Client: Which surface does my nanobody cover on its target, a plasmid stabilization protein from Actinomycetes?

Target: MTVRLTDLAVRDLTEARDHYRAIGEGLESQLLDQLDRVVDRLITFPKGAPPVDGFPGVRRARMRQFPYGVFYRLDGDDILILRVVHTRRDAPELG

Starting nanobody: QVQLQESGGGLVQAGGSLRLSCAASGTIYRINAMGWYRQAPGKEREFVATINSGGSTNYADSVKGRFTISRDNAKNTVYLQMNSLKPEDTAVYYCAVLWVSASGSNPAVAYWGQGTQVTVSS

Computed backbone of the complex, before any changes:
């Protein structure tokens, strides 16, 4: 089982990484460490996160220590990360 | 923050070979791939090759069959073996860490190296 990102998820991650890099204090690497832990959980328990209402097949996993949700779906044996967005959004554009 | 250091560039005769190395300091995650780009004088930087954490590779058409990308996860290092070199391969070669994209049409580079010069004489 592998993980891949949509173009929107790549944009989301680049923006989050740049935000925490500008703050400093090691937050960039802490953010990416916590995202990697989310990926580990998804590989271990692909259906462990709650479904997203109104978006069949889409699930949302929360990141620890940072205010981001990871929206994803299963695509065959792969995990496709659709978005990585601030938790103030309940149902971001997924496409 | 990931820092990338290229080495192995230099001057070589056409038909010759070089092996580039790129050592990464910091963590490379499974959401990342590593790769090589190059920039010739007066041209835009162009894709050369990528390798993901699972070992899958992708190459620019201009280098297929001549260049091989490989990875040593224990050393956090990526290599570019360049064979059958041509004068048109002359460029500064940049190591890159990328996000693993589902689309091959818009890969995003997360971190760039500083570059190493490769010069192929005729």
């Amino acid at each position: 089982m592998t993980v891949r990102l949509t173009d929107l998820a790549v944009r989301d991650l680049t923006e989050a990484r740049d935000h925490y890099r500008a703050i400093g204090e090691g937050l960039e690497s802490q953010l990416l460490d916590q995202l990697d832990r989310v990926v580990d959980r998804l590989i271990t328990f692909p259906k462990g996160a709650p479904p997203v209402d109104g978006f069949p097949g889409v699930r949302r996993a929360r990141m620890r220590q940072f205010p981001y949700g990871v929206f994803y779906r299963l695509d065959g044996d792969d995990i496709l990360i659709l978005r990585v967005v601030h938790t103030r959004r309940d149902a971001p554009e997924l496409g | 923050q990931v820092q990338l250091q290229e080495s192995g560039g230099g001057l070589v005769q056409a038909g010759g070979s070089l092996r580039l190395s790129c050592a990464a300091s910091g963590t490379i995650y499974r959401i990342n791939a590593m790769g090589w780009y190059r920039q010739a004088p007066g041209k835009e930087r162009e894709f050369v090759a990528t390798i993901n954490s699972g070992g899958s590779t992708n190459y620019a058409d201009s280098v297929k069959g001549r260049f091989t990308i490989s990875r040593d996860n224990a050393k956090n290092t990526v290599y570019l073996q360049m064979n059958s070199l041509k004068p048109e391969d002359t460029a500064v070669y940049y190591c890159a860490v990328l996000w693993v994209s589902a689309s091959g049409s818009n890969p995003a580079v997360a971190y760039w190296g500083q570059g190493t010069q490769v010069t192929v004489s005729s």

Consultant: A helical face and the strand beside it. Numbering each chain sequentially, CDR1 lies against the target's L32 to I43, while CDR3 runs along L5 and reaches V10 to R17 and E28. All structures and outcomes here are computed, with no assay behind them.

Client: Is the CDR3 mutant S101L predicted to bind more weakly or strongly than the starting design, our incumbent?

Consultant: More weakly, most likely. Serine only grazes the target. Leucine packs against its L5 and V10 and adds a backbone hydrogen bond to R4, but the binder's W99 loses its bond to target T14 and V100 its packing on L5, which may outweigh the gain.

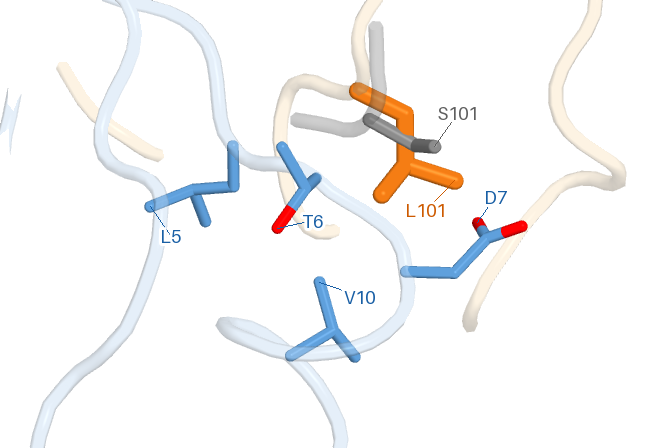
S101L near target L5, D7 and V10, with the old side chain gray, the new one orange and target residues blue. The close-ups each come from a single predicted structure, whose polar contacts are dashed; the text follows the consensus of the predictions, so the two can differ.

Client: Predict the consequence of W99Y/S103N, both in CDR3.

Consultant: Probably much weaker engagement. Tryptophan spans the target's V10, L13, R17 and L32 and hydrogen-bonds to T14; tyrosine keeps only V10 and L13. Position 103 stays peripheral, so I suspect the smaller ring, though neither substitution is isolated.

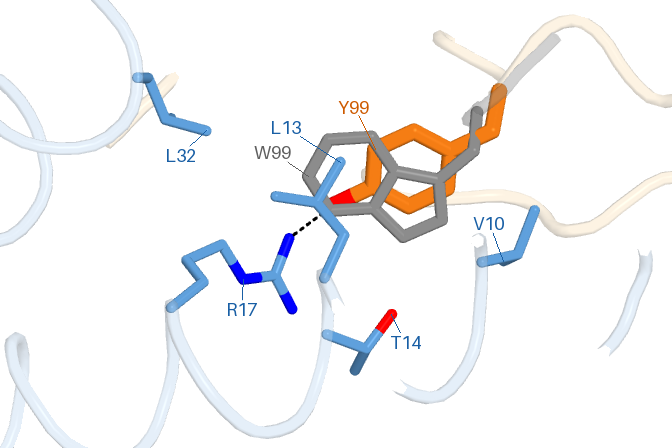
W99Y with target V10, L13, T14, R17 and L32.

Client: Is A108V/Y111W, further along CDR3, likely to make the binder stickier?

Consultant: No, likely far less sticky. Valine gains packing on target V10, but tryptophan forfeits tyrosine's hydrogen bond to E28. The binder's V100 also loses its backbone pairing with target L5, suggesting that the added bulk displaces the loop.

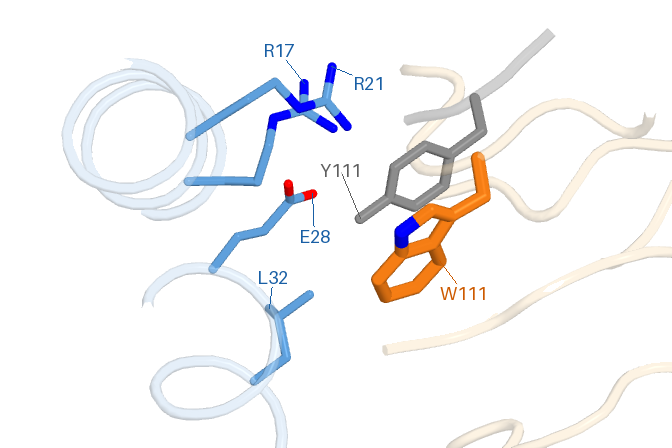
Y111W with target R17, R21, E28 and L32.

Client: What does W99V/Y111H do to the interaction?

Consultant: It is predicted to loosen it greatly. Valine reaches only the target's L5 and V10, and histidine finds no stable partner. With both large aromatics gone, the binder shifts, and V100 again stops pairing with the target's strand.

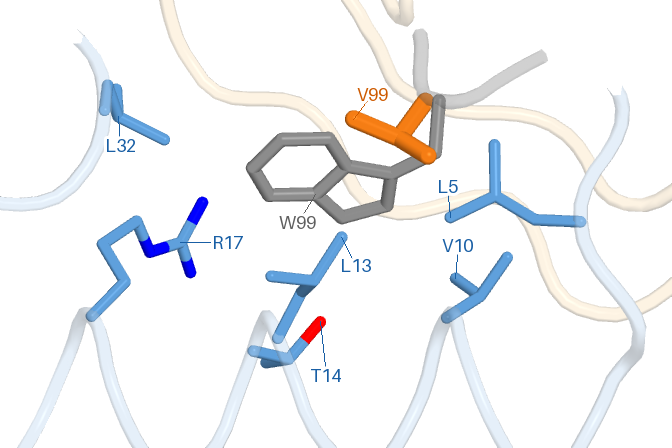
W99V with target L5, V10, L13, R17 and L32.

Client: Can Y29R/S101I be expected to out-bind the incumbent?

Consultant: No, it is predicted to fall far short. In CDR1, tyrosine lies against target L32, D33 and D36, hydrogen-bonding to D33. Arginine forms a salt bridge there and bonds to target S29, but the binder's R30 loses its bridge to D36. Isoleucine, like serine, only brushes the target.

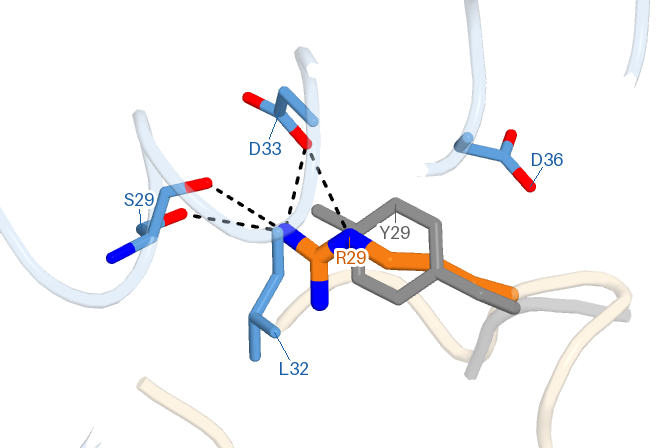
Y29R with target S29, L32, D33 and D36.

Client: Does Y29V/V100A weaken or strengthen the association?

Consultant: It weakens it sharply in the predictions. V29 keeps contact with target L32 and D36 but gives up D33, while A100 loses valine's packing and backbone bond with L5. Either loss could matter.

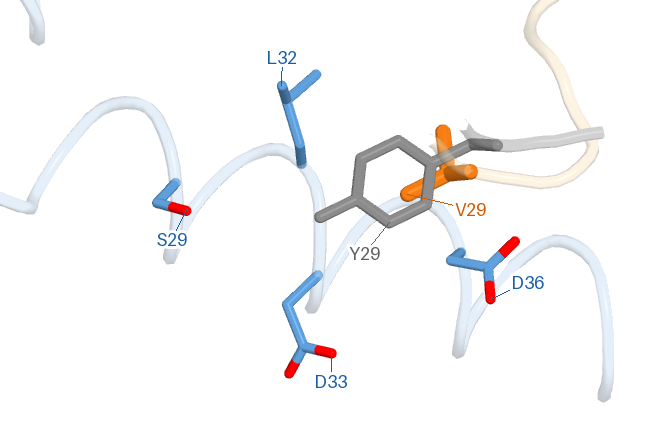
Y29V with target S29, L32, D33 and D36.

Client: Would I31P, in CDR1, be expected to bind more weakly or strongly?

Consultant: Far more weakly, most likely, and no reliable pose emerges. Isoleucine rests on target L35. Proline restricts the backbone and lacks an amide hydrogen, so it may distort the loop.

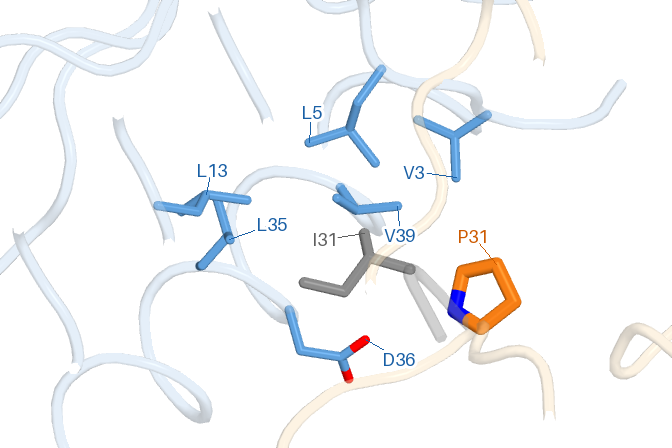
I31P laid onto the earlier design's pose, near target V3, L5, L35 and V39.

Client: What do you predict for Y29H?

Consultant: Probably much weaker engagement. Histidine retains the hydrogen bond to target D33 but no longer packs against it, and the binder's R30 loses its hold on D36 and V39. I infer that tyrosine's larger ring helps seat CDR1.

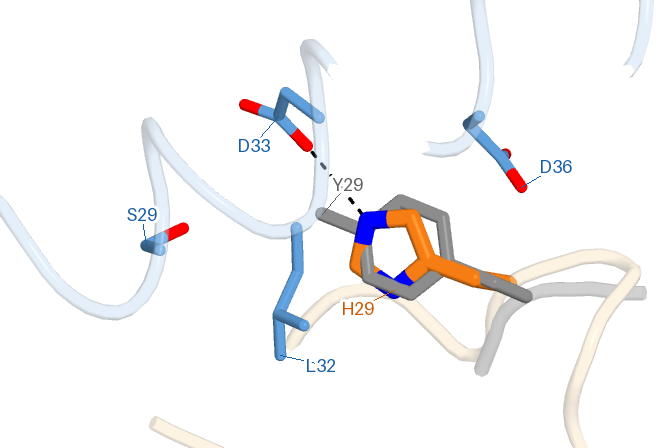
Y29H with target S29, L32, D33 and D36.

Client: Is S101M likely to make it stickier?

Consultant: Yes, likely stickier, so it becomes the incumbent. Where serine hardly touches, methionine packs on target D7 and V10, and its backbone bonds to R4. The binder's I31 also gains target V3, though W99 loses its T14 bond and L32 contact. Leucine makes the R4 bond too, so methionine's advantage may be its flexible, unbranched chain.

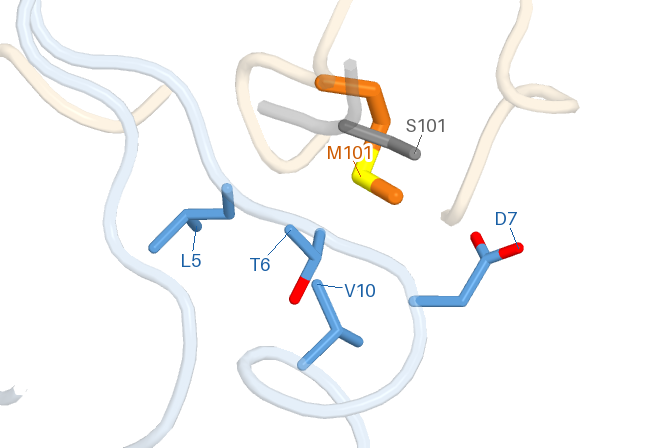
S101M with target L5, T6, D7 and V10.

Client: With M101 in place, what does A110P/Y111D do to the interaction?

Consultant: It loosens it greatly, as modelled. Proline keeps alanine's backbone bond to target R17. Aspartate trades tyrosine's R17 packing and E28 bond for salt bridges with R17 and R21, but the binder docks differently. The lost ring or a stiffened loop could be responsible.

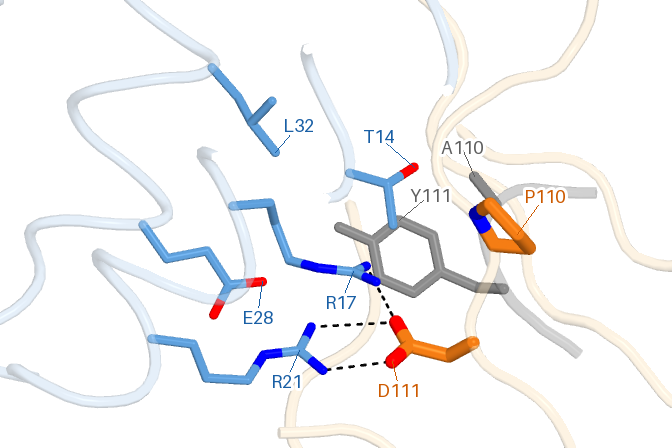
A110P/Y111D with target R17, R21, E28 and L32.

Client: Can A110G be expected to out-bind the incumbent?

Consultant: No, it is predicted to fall short. The backbone bond to target R17 survives, so the contacts offer no explanation. Glycine may leave CDR3 too mobile.

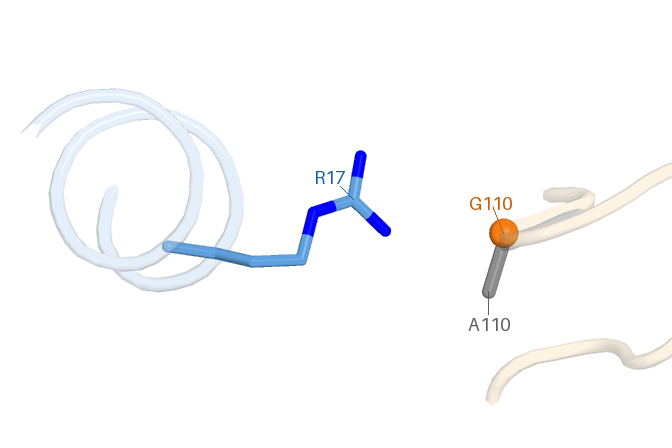
A110G beside target R17.

Client: Does R30Y/S103G weaken or strengthen the association?

Consultant: The prediction is a drastic weakening, without a dependable pose. Arginine bridges the target's D36 and D40 and packs on V39, while S103 only skims R4. Removing the positive charge from that acidic patch is the likelier cause, though glycine may contribute.

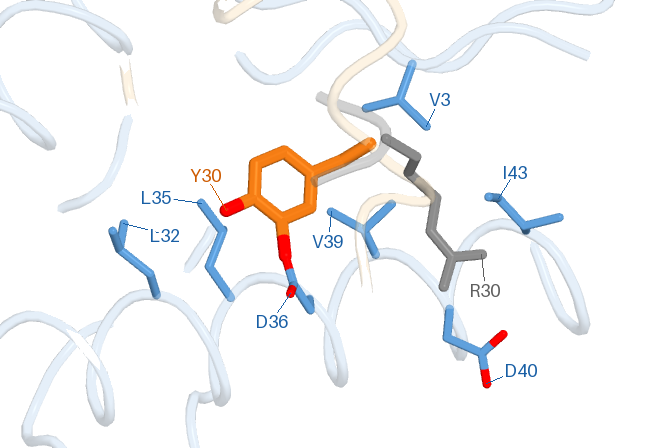
R30Y with target D36, V39, D40 and I43.

Client: Is S103I/A110V predicted to bind more weakly or strongly?

Consultant: More weakly, most likely. Isoleucine makes fuller contact with target R4 than serine does, but valine loses alanine's backbone bond to R17, and the binder's Y111 stops packing there. Slackening around R17 may cost more than R4 repays.

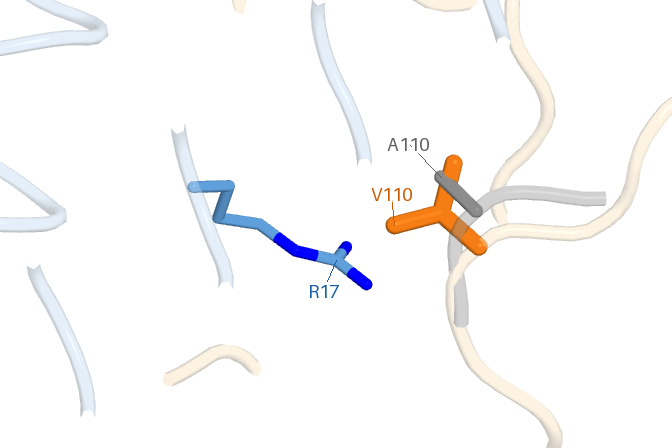
A110V beside target R17.

Client: Predict how V100D/M101F affects engagement.

Consultant: Probably far weaker, with no trustworthy pose. The incumbent's V100 and M101 bond through their backbones to target L5 and R4 and pack on R4, D7 and V10. Aspartate suits strand pairing poorly, and a rigid ring may not fit where methionine does.

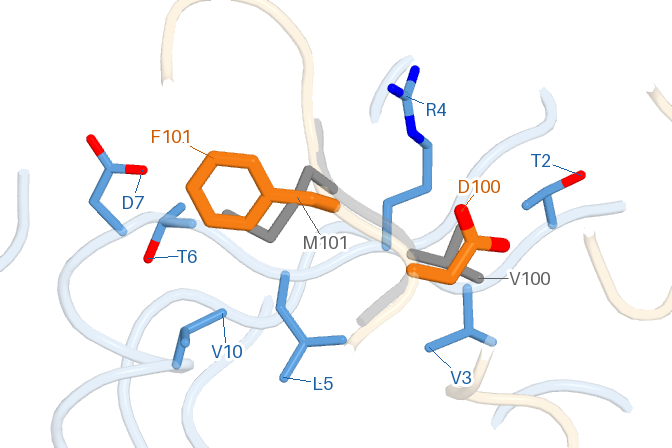
V100D/M101F with target R4, L5, D7 and V10.

Client: Is I31L/A110D likely to make it stickier?

Consultant: Yes, likely stickier, and it takes over as incumbent. Isoleucine touches target V3 and L35; leucine adds L5, V39 and I81, filling out a hydrophobic pocket. Aspartate replaces alanine's backbone bond to R17 with a salt bridge. Both plausibly help, despite the loss of the binder's Y29 bond to D33, R30 bridge to D36 and Y111 packing on R17.

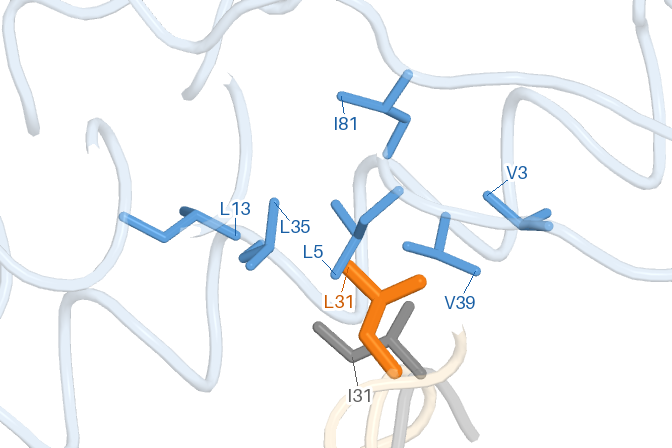
I31L with target V3, L5, L35, V39 and I81.

Client: What does S103D/Y111R do to that incumbent's interaction?

Consultant: It is expected to loosen it greatly. Aspartate gains a salt bridge to target R4, which serine only skims. But Y111, now hydrogen-bonded to target R21, gives way to an arginine with no lasting contact, perhaps repelled by R17 and R21.

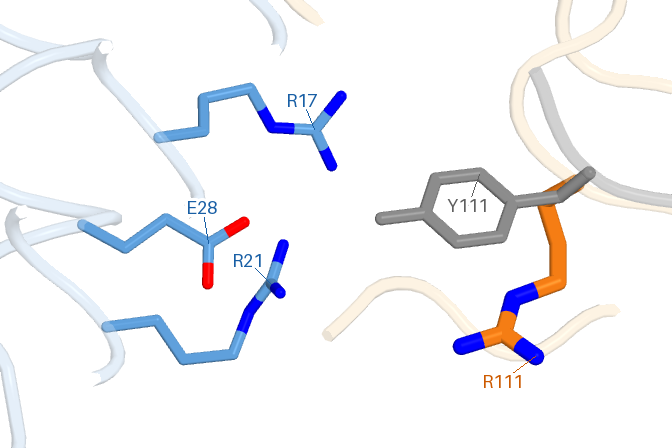
Y111R with target R17, R21 and E28.

Client: Which design comes out best overall?

Consultant: I31L/S101M/A110D, predicted to bind far better than the start, with a confidently modelled interface.

Its sequence: QVQLQESGGGLVQAGGSLRLSCAASGTIYRLNAMGWYRQAPGKEREFVATINSGGSTNYADSVKGRFTISRDNAKNTVYLQMNSLKPEDTAVYYCAVLWVMASGSNPAVDYWGQGTQVTVSS

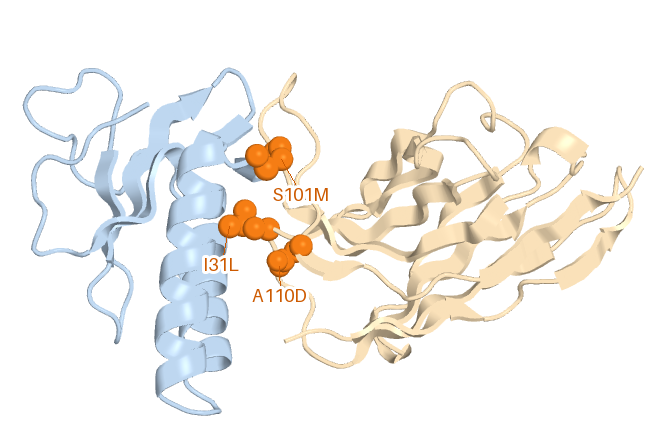
The final complex, target pale blue and binder pale orange, with side chains that differ from the start as orange spheres.

Client: So what does this target want from a binder?

Consultant: In CDR1, the predictions favor tyrosine at 29 against the target's L32 to D36, arginine at 30 facing D36 and D40, and leucine at 31 in the hydrophobic pocket. In CDR3, they favor tryptophan at 99 over target L5, V10 and L13, and backbone bonds from V100, M101 and A102 to the target's strand, with a flexible hydrophobic side chain at 101. Near target R17 and R21, they favor aspartate at 110 and tyrosine at 111. The support for 30, 99, 100 and 111, and for L31 and D110, comes from paired substitutions, so individual credit is uncertain.

They argue against proline at 31, histidine at 29, leucine at 101 and glycine at 110. Avoid giving up the interface aromatics or the strand pairing: every mutant that gains a salt bridge while losing a tyrosine is predicted to bind far worse.